Designing an antibody against a Methylobacterium polyhydroxyalkanoic acid system protein

The target is a polyhydroxyalkanoic acid system protein from Methylobacterium.

Target sequence: MPKRLTITVPHALGAAEVRRRIDLHMDWAFRRLEAEKIRVEAEDWLGNRRAFSGSGYGQTARVAIQVADDALEVEALVPWMASLFAPVIESVGRHYVGRLLSDEAA

The site is largely helical and mixes aromatic and aliphatic side chains with charged ones. The binder is an antibody Fv, made of a heavy and a light variable domain.

Starting design: VH: QVQLVQSGAEVKKPGSSVKVSCKASGGTFSKYAISWVRQAPGQGLEWMGGIVRILGATNYAQKFQGRVTITADESTSTAYMELSSLRSEDTAVYYCARRLVVSTLLGLDVWGKGTTVTVSS VL: QSVLTQPPSVSAAPGQKVTISCSGSSSDIGPLGVSWYQQLPGTAPKLLIYDNNKRPSGIPDRFSGSKSGTSATLGITGLQTGDEADYYCGTPLGILLPETVFGGGTKLTVL

Modelled complex:
Amino acid sequence: MPKRLTITVPHALGAAEVRRRIDLHMDWAFRRLEAEKIRVEAEDWLGNRRAFSGSGYGQTARVAIQVADDALEVEALVPWMASLFAPVIESVGRHYVGRLLSDEAA
Amino acid sequence: QVQLVQSGAEVKKPGSSVKVSCKASGGTFSKYAISWVRQAPGQGLEWMGGIVRILGATNYAQKFQGRVTITADESTSTAYMELSSLRSEDTAVYYCARRLVVSTLLGLDVWGKGTTVTVSS
Amino acid sequence: QSVLTQPPSVSAAPGQKVTISCSGSSSDIGPLGVSWYQQLPGTAPKLLIYDNNKRPSGIPDRFSGSKSGTSATLGITGLQTGDEADYYCGTPLGILLPETVFGGGTKLTVL
Repeated sequence: MPKRLTITVPHALGAAEVRRRIDLHMDWAFRRLEAEKIRVEAEDWLGNRRAFSGSGYGQTARVAIQVADDALEVEALVPWMASLFAPVIESVGRHYVGRLLSDEAA
Repeated sequence: QVQLVQSGAEVKKPGSSVKVSCKASGGTFSKYAISWVRQAPGQGLEWMGGIVRILGATNYAQKFQGRVTITADESTSTAYMELSSLRSEDTAVYYCARRLVVSTLLGLDVWGKGTTVTVSS
Repeated sequence: QSVLTQPPSVSAAPGQKVTISCSGSSSDIGPLGVSWYQQLPGTAPKLLIYDNNKRPSGIPDRFSGSKSGTSATLGITGLQTGDEADYYCGTPLGILLPETVFGGGTKLTVL
């Protein structure tokens, strides 16, 4: 069954700035995922929460982000096949969230 | 210690096909993402395509779409690249290279020694 | 168009420092990181740097990497005659599928 992955990354930017950066870089991220044959649909922001669904390889994954003033939490529900990549997905996800929260992404 | 052992040099006529093999020794082949990269004499590296066996997925550079076929045989830990409708411009060294699909290292960290393919009439 | 641009050649004397640049669009040099490969004459490429600035085991720290915006740089200090080689930048375009874009290569001559 689906595997739940959770990444929590602290920051000092405030929730509004993190939301702004997410919106700024989202098209780039979707284009990268499309190149991996993954189509992504995003829901609107609901407060500081935003949900996404990704589909590809006959499977669907769900991702939700929760933005607090001092942390960004990412929760993903990945299908069994993608769970074989879970350590890579989690580590790469933590890496790029870190870049999003750095001065590089301002 | 992982090694990628490639098949020997080939001399081919224009219009024919070539199939190069790449056998992995060591490690777990199902965890590899295998790329094929060629290098014409005096030229740079050119990514041709790759295979991720565990996803059942292949992808090819646009330039080679329709002429290249990449397959893998897990029972022998061997990947194959077949290039059809050969032309003199296909004369090159053909490398296989891998990265682990369960690693955060996204570079090609193990390379075969290359297979020279010469296309001449 | 996915193109990584490198100078065709650089040269420096033994013991000196050299840098090799690699530039591209933001779609080519992005958050998946830049890798650098060394190709000694007559040999297969060898990974020197991944994820912009990380060295695989066995690569000496006189090889370094950095990235700023859409530009990446390989630095080599304490040049040795054995460093004479072709150097390629590369960027992975995906985590799952193994597509890589390579630069045109830079020939390093150690004089």

Numbering runs sequentially along each chain, without an antibody numbering scheme. Binder residues are marked heavy or light; all others belong to the target. At the start, heavy CDR-H2 and CDR-H3 meet the patch formed by target Leu84 and Phe85, light CDR-L3 hydrogen-bonds through its backbone to Glu36, and light CDR-L1 lies against Trp28 and Tyr96. All structures and outcomes here are computed predictions, and real binding may differ.

Each step modifies the incumbent, the best design so far, and is judged against it.

Step 1. Light Leu97Glu, compared with the starting design, produces looser predicted binding. The leucine rests against target Glu36 and Lys37, and its backbone hydrogen-bonds to Glu36. The variant cannot be placed reliably on the target. A plausible reading is that it loses nonpolar contact while bringing a negative charge close to Glu36.

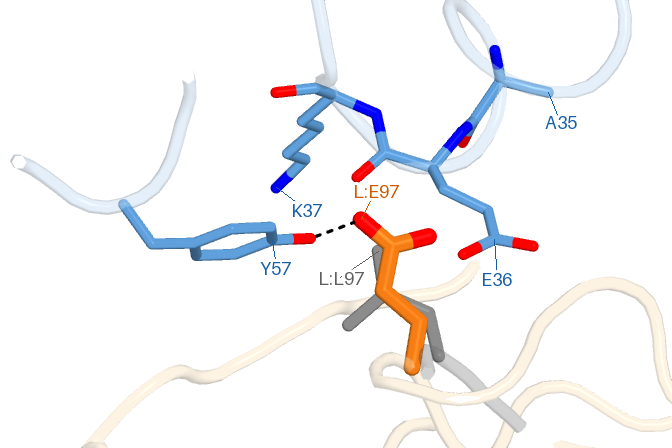
Light Leu97Glu beside target Glu36, Lys37 and Tyr57, with the old side chain gray, the new one orange and target residues blue. Throughout, dashed lines are the polar contacts of just the one model drawn; the text follows the consensus of the predictions, so the two can differ.

Step 2. The light Leu96Tyr variant shows reduced binding in the prediction. This leucine also makes a backbone hydrogen bond to target Glu36, and it sits against both Glu36 and Phe85. No dependable complex emerges with tyrosine, whose broad, hydroxyl-tipped ring may fit poorly in a space suited to leucine.

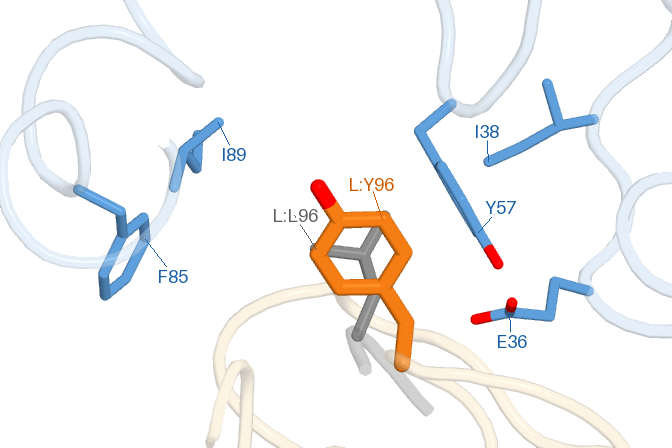
Light Leu96Tyr among target Glu36, Ile38, Tyr57 and Phe85.

Step 3. The light Leu97Gly form is expected to grip the target less tightly, and its position is uncertain. Glycine has no side chain to lay against target Glu36 and Lys37, and may loosen the loop. Since both glutamate and glycine fall short, the leucine's nonpolar bulk probably matters in its own right.

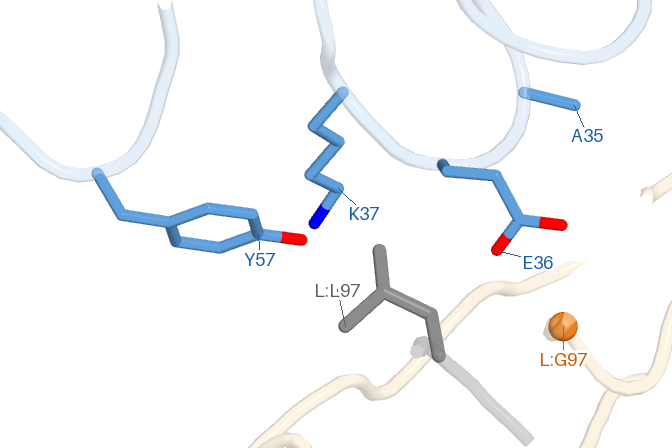
Light Leu97Gly beside target Glu36, Lys37 and Tyr57.

Step 4. With heavy Val101Leu installed, the design is predicted to be a roughly equivalent binder. Either side chain at this CDR-H3 position touches target Phe85, so the extra carbon seems to be tolerated without adding much. The incumbent keeps valine.

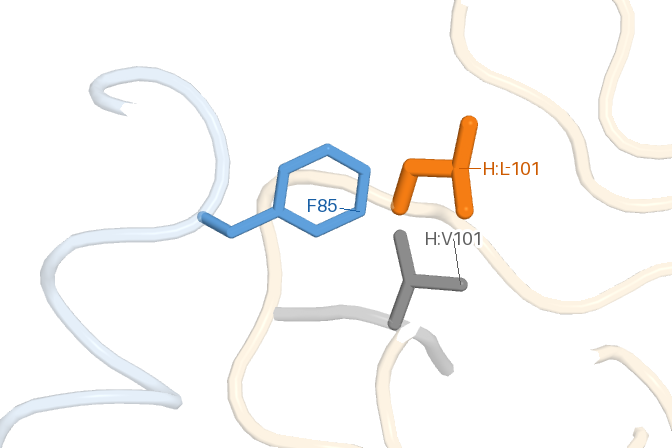
Heavy Val101Leu next to target Phe85.

Step 5. The light Leu96Lys substitution decreases computed affinity. In place of the leucine's contacts with target Glu36 and Phe85, there is no well-defined binding arrangement. Lysine might in principle pair with Glu36, but this result and the tyrosine result together suggest a preference for a nonpolar, aliphatic side chain.

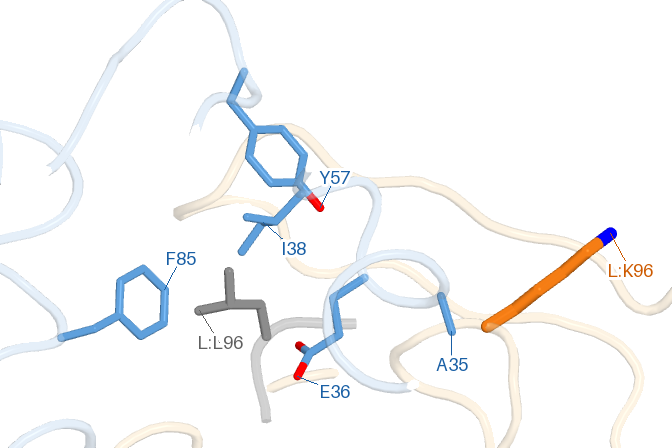
Light Leu96Lys, laid onto the earlier design's pose, with target Glu36, Ile38 and Phe85.

Step 6. Light Pro31Glu produces about the same modelled binding as the incumbent. The CDR-L1 proline lies against target Trp28 and Tyr96, with a backbone hydrogen bond to Arg99. Glutamate exchanges these for a salt bridge to Arg99, apparently an even trade. The starting design remains the incumbent.

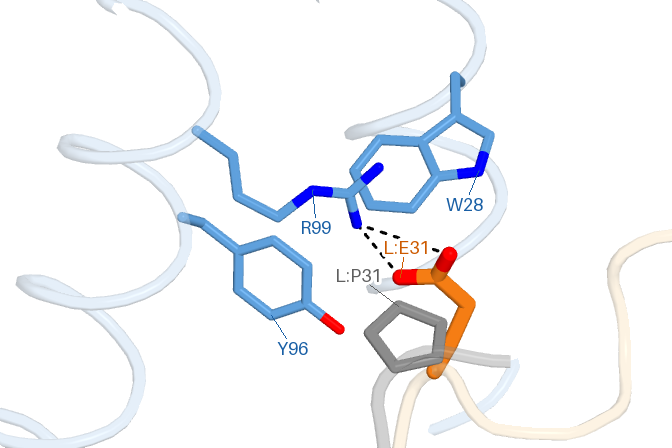
Light Pro31Glu with target Trp28, Tyr96 and Arg99, the old binder laid onto the new pose.

Step 7. The light Pro31Tyr variant shows improved predicted binding. Tyrosine keeps the contacts with target Trp28 and Tyr96 and also reaches Arg32, while the backbone hydrogen bond moves from Arg99 to Tyr96. Nearby, light Asp28 gains a hydrogen bond to target Trp28, plus packing and a salt bridge with Arg32. The ring likely suits this aromatic surface and helps seat the loop. This variant becomes the incumbent.

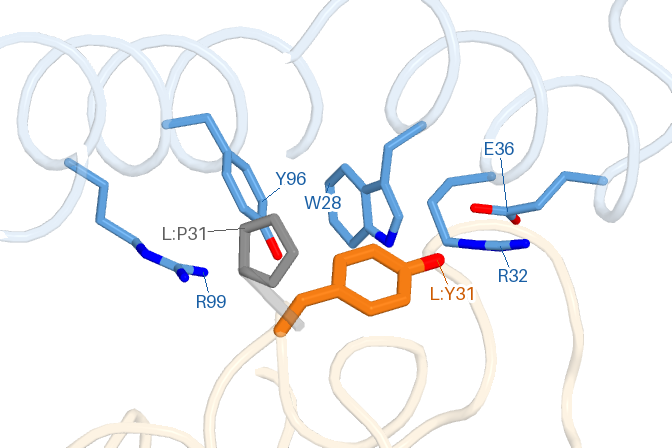
Light Pro31Tyr among target Trp28, Arg32, Tyr96 and Arg99.

Step 8. The light Ile95Thr form is predicted to grip far less tightly. The CDR-L3 isoleucine nestles against target Val88 and Val92 while its backbone bonds to Glu36. With threonine, the complex is no longer predicted with confidence. A smaller, more polar side chain presumably covers these valines poorly.

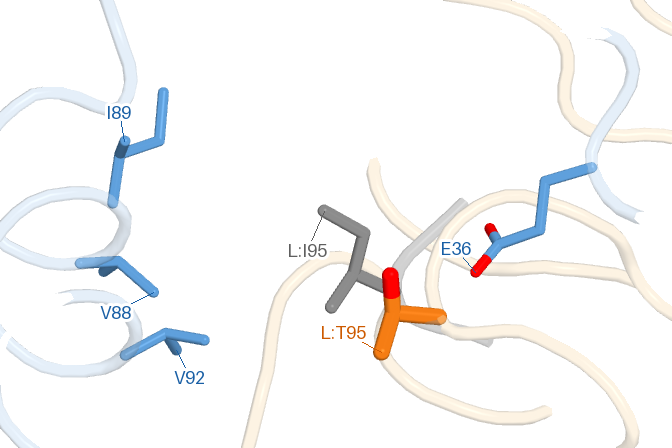
Light Ile95Thr near target Glu36, Val88 and Val92.

Step 9. With heavy Val102Asn and light Tyr31Pro, Leu32Phe and Ile95Tyr installed, the design is expected to be a much inferior binder. In the incumbent, heavy Val102 touches target Leu84, light Leu32 and light Ile95 share Val92, and light Tyr31 covers Trp28, Arg32 and Tyr96. The variant yields no trustworthy placement, and the loss cannot be assigned to any one substitution.

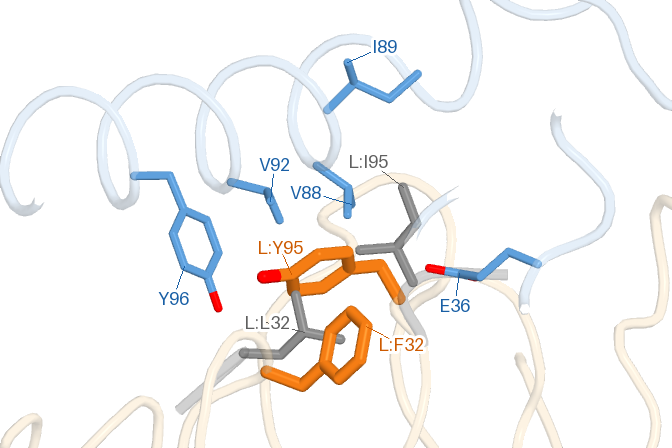
Light Ile95Tyr and Leu32Phe, laid onto the earlier design's pose, with target Val88, Val92 and Tyr96.

Step 10. The light Gly94Thr substitution increases predicted affinity. Glycine only grazes target Glu36, whereas threonine settles against Ala35 and Glu36. Elsewhere, heavy Leu55 gains contact with Met81, heavy Thr104 meets Pro87, and heavy Thr58 makes a backbone hydrogen bond to Lys37. Filling a small gap beside CDR-L3 may steady the whole interface. The new incumbent carries light Tyr31 and light Thr94.

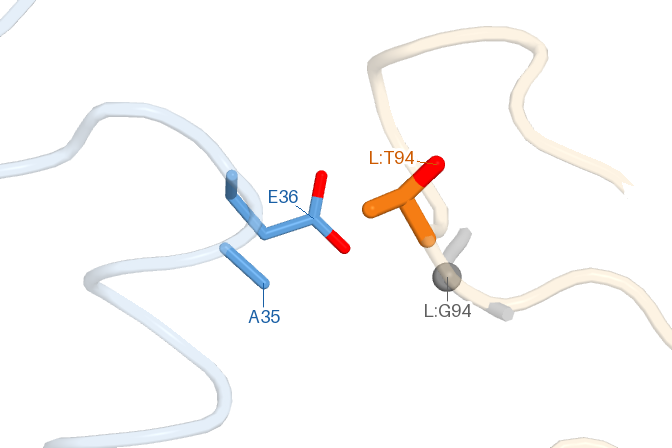
Light Gly94Thr beside target Ala35 and Glu36.

Step 11. Heavy Leu100Arg with light Tyr31Pro, Leu93Lys and Thr94Leu produces far looser computed binding. Heavy position 100 makes no lasting contact before or after. Light Lys93 adds a backbone hydrogen bond to target Arg32, light Leu94 still meets Ala35 and Glu36, and light Pro31 lacks the tyrosine's reach to Arg32. The binder shifts, losing heavy-chain contacts with Met81, Pro87 and Val88. Removing the tyrosine probably contributes, given step 7, but the effects are not separated here.

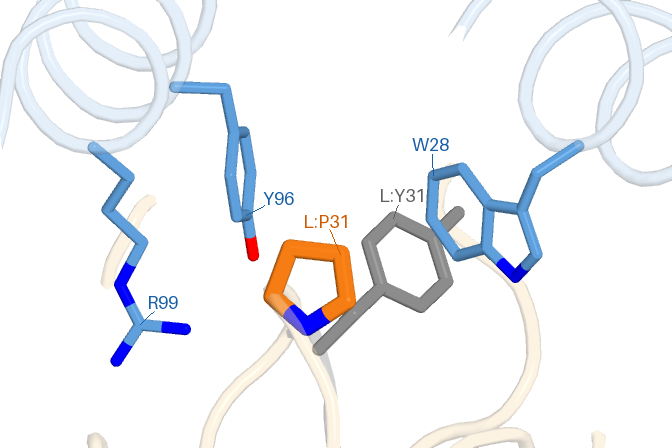
Light Tyr31Pro with target Trp28, Tyr96 and Arg99, the old binder laid onto the new pose.

Step 12. The light Ile95His variant shows reduced modelled binding. Histidine retains the backbone bond to target Glu36 but trades packing against Val92 for a hydrogen bond to Tyr96. The binder moves: heavy Ile54 leaves Leu84, and heavy Leu55 leaves Met81 and Phe85. New contacts from heavy Lys31 to Phe85 and light Tyr31 to Arg99 apparently do not repay the lost hydrophobic packing.

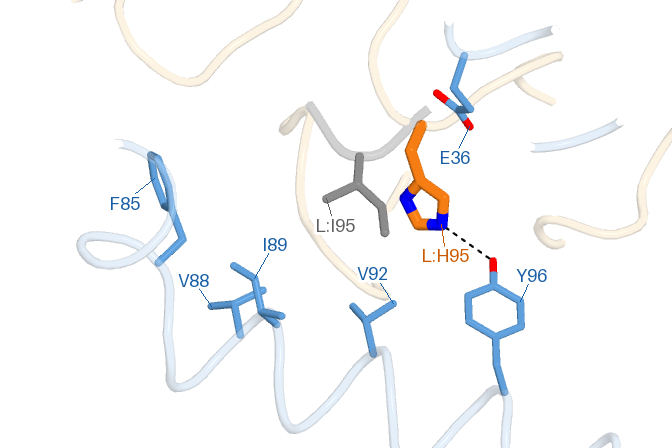
Light Ile95His among target Glu36, Val88, Val92 and Tyr96.

Step 13. The light Ser27Asp form is expected to grip about as tightly as the incumbent. Both residues merely brush target Trp28, so the added charge seems to find no partner at this edge of the site. Serine stays.

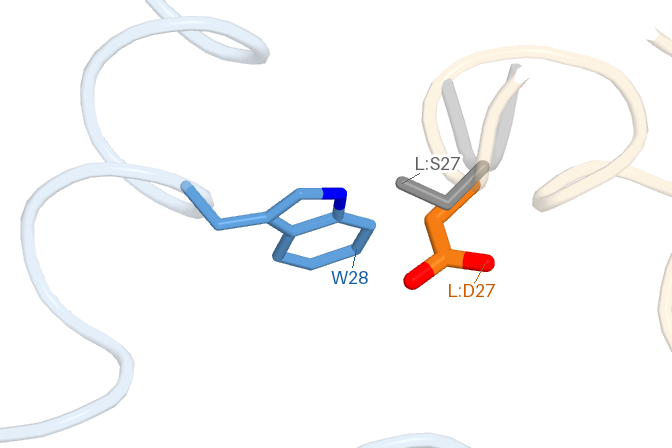
Light Ser27Asp near target Trp28.

Step 14. With light Asp28Trp installed, the design is predicted to be a far inferior binder. The aspartate hydrogen-bonds to target Trp28 and forms salt bridges with Arg31 and Arg32. The new indole lies against target Trp28 and Arg32 but makes none of those polar links, and heavy Leu55 loses Met81. Charge pairing appears to be worth more than bulk here.

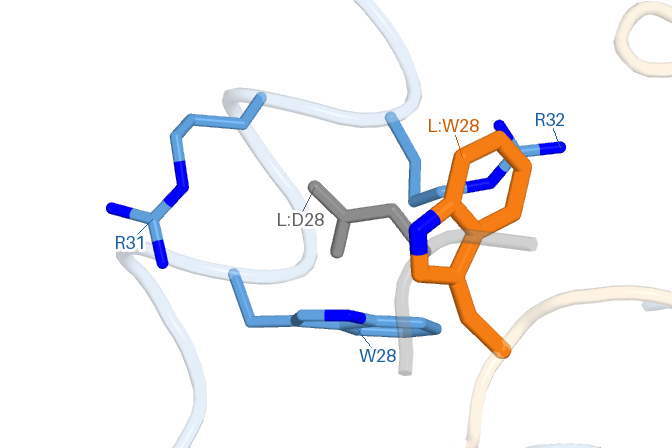
Light Asp28Trp facing target Trp28, Arg31 and Arg32.

Step 15. The heavy Leu106Met substitution decreases computed affinity. The CDR-H3 leucine touches target Val88, while methionine holds no consistent contact. Heavy Thr104 also loses Pro87 and Val88, and heavy Leu55 loses Met81. Branched leucine may brace the loop better than flexible methionine, although both are hydrophobic.

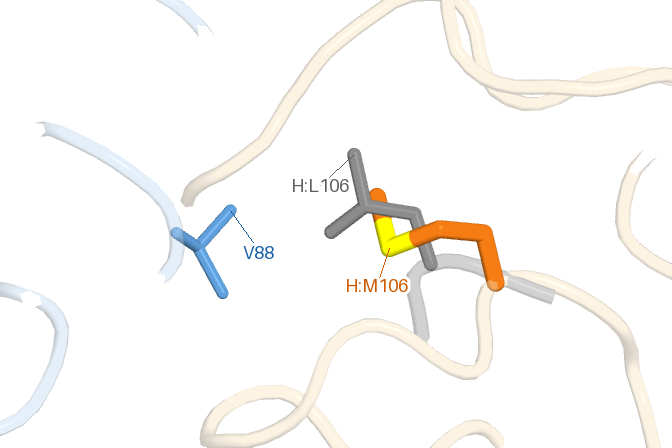
Heavy Leu106Met next to target Val88.

Step 16. Light Ile95Leu produces looser predicted binding. Local contacts do not explain this, since leucine keeps the bond to target Glu36 and the contact with Val92, and adds Val88. Farther away, the heavy chain gains a contact with Phe85 but loses others with Met81, Lys37 and Pro87. Isoleucine's exact shape may influence how both chains sit.

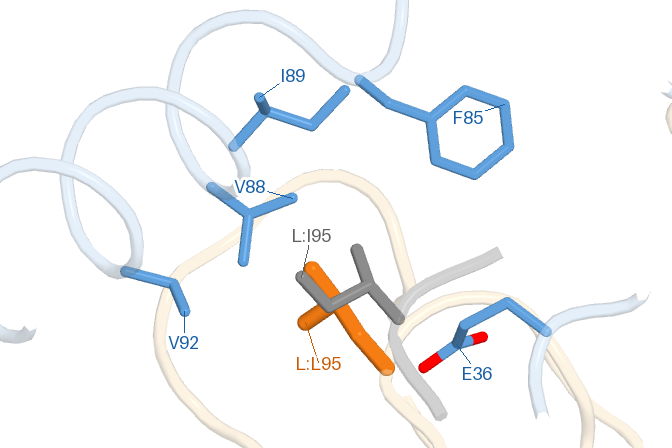
Light Ile95Leu among target Glu36, Phe85, Val88 and Val92.

Step 17. The heavy Leu55Arg variant shows greatly reduced binding in the prediction. The CDR-H2 leucine lies among target Tyr57, Met81 and Phe85, of which arginine retains only Met81. Heavy Ile54 picks up Phe85, but CDR-H3 loses contacts with Leu84, Pro87 and Val88. This hydrophobic cluster likely accommodates a charge poorly. The incumbent is still the design from step 10.

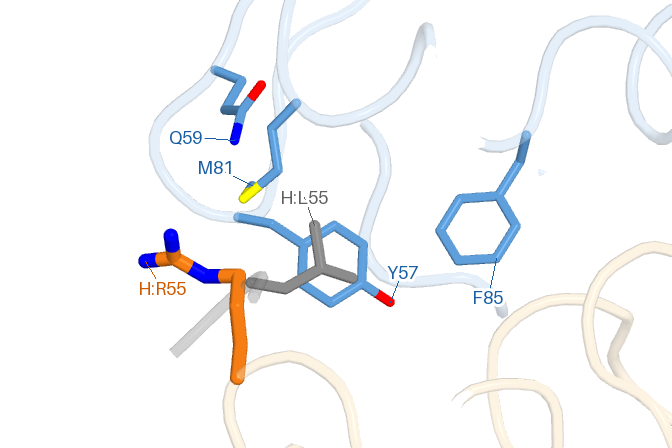
Heavy Leu55Arg among target Tyr57, Met81 and Phe85.

Step 18. The form carrying heavy Ile54Arg, Asn59His, Val101Leu and Val102Ser is predicted to grip more tightly. Heavy Arg54 keeps contact with target Leu84, adds Trp80, and hydrogen-bonds to the backbone of Trp80 and Met81, a role suited to its long stem and polar tip. Heavy His59 hydrogen-bonds to Lys37, which the asparagine scarcely reaches. Heavy Leu101 preserves packing against Leu84 and Phe85, heavy Ser102 largely gives up Leu84, and light Leu96 gains Ile38. The new hydrogen bonds may explain the gain, but no single substitution can be credited. All four are carried forward.

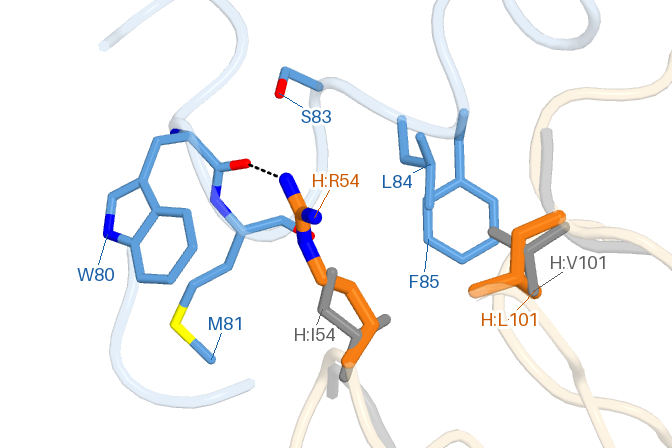
Heavy Ile54Arg and Val101Leu with target Trp80, Met81, Leu84 and Phe85.

The design from step 18 is the best overall, with far stronger predicted binding than the start. It carries light Pro31Tyr and Gly94Thr, and heavy Ile54Arg, Asn59His, Val101Leu and Val102Ser.

Final design: VH: QVQLVQSGAEVKKPGSSVKVSCKASGGTFSKYAISWVRQAPGQGLEWMGGIVRRLGATHYAQKFQGRVTITADESTSTAYMELSSLRSEDTAVYYCARRLLSSTLLGLDVWGKGTTVTVSS VL: QSVLTQPPSVSAAPGQKVTISCSGSSSDIGYLGVSWYQQLPGTAPKLLIYDNNKRPSGIPDRFSGSKSGTSATLGITGLQTGDEADYYCGTPLTILLPETVFGGGTKLTVL

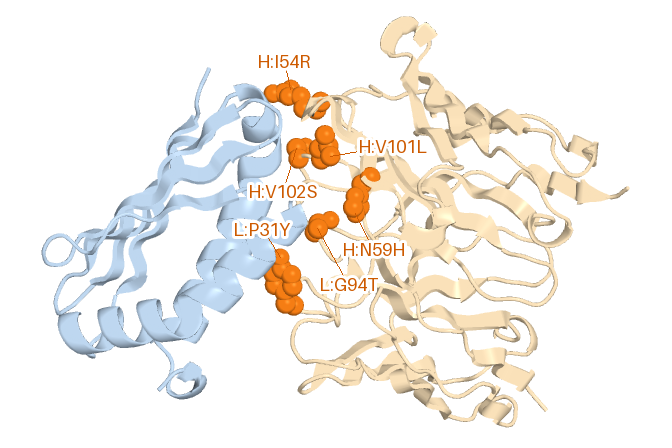
The whole final complex, with the target pale blue, the binder pale orange and side chains that differ from the start as orange spheres.

What does this target want from a binder? The predictions favor a light CDR-L3 whose backbone bonds to target Glu36 and whose aliphatic side chains fit the surrounding surface: isoleucine at light 95 against Val88 and Val92, and leucines at light 96 and 97. Threonine at light 94 extends this contact to Ala35. In CDR-L1, they favor tyrosine at light 31 against target Trp28, Arg32 and Tyr96, and aspartate at light 28 to pair with Arg32.

On the heavy chain, the predictions favor leucine at 55 for target Tyr57, Met81 and Phe85, leucine at 106 for Val88, and either valine or leucine at 101 for Phe85. Heavy Arg54, heavy His59 and heavy Ser102 are supported only as part of a group.

They disfavor charge at heavy 55 or light 96, an aromatic ring at light 96, glutamate or glycine at light 97, and trading the light Asp28 salt bridge for bulk. Even conservative substitutions at light 95 and heavy 106 lower predicted affinity, so these positions appear to need a particular shape as well as a nonpolar side chain.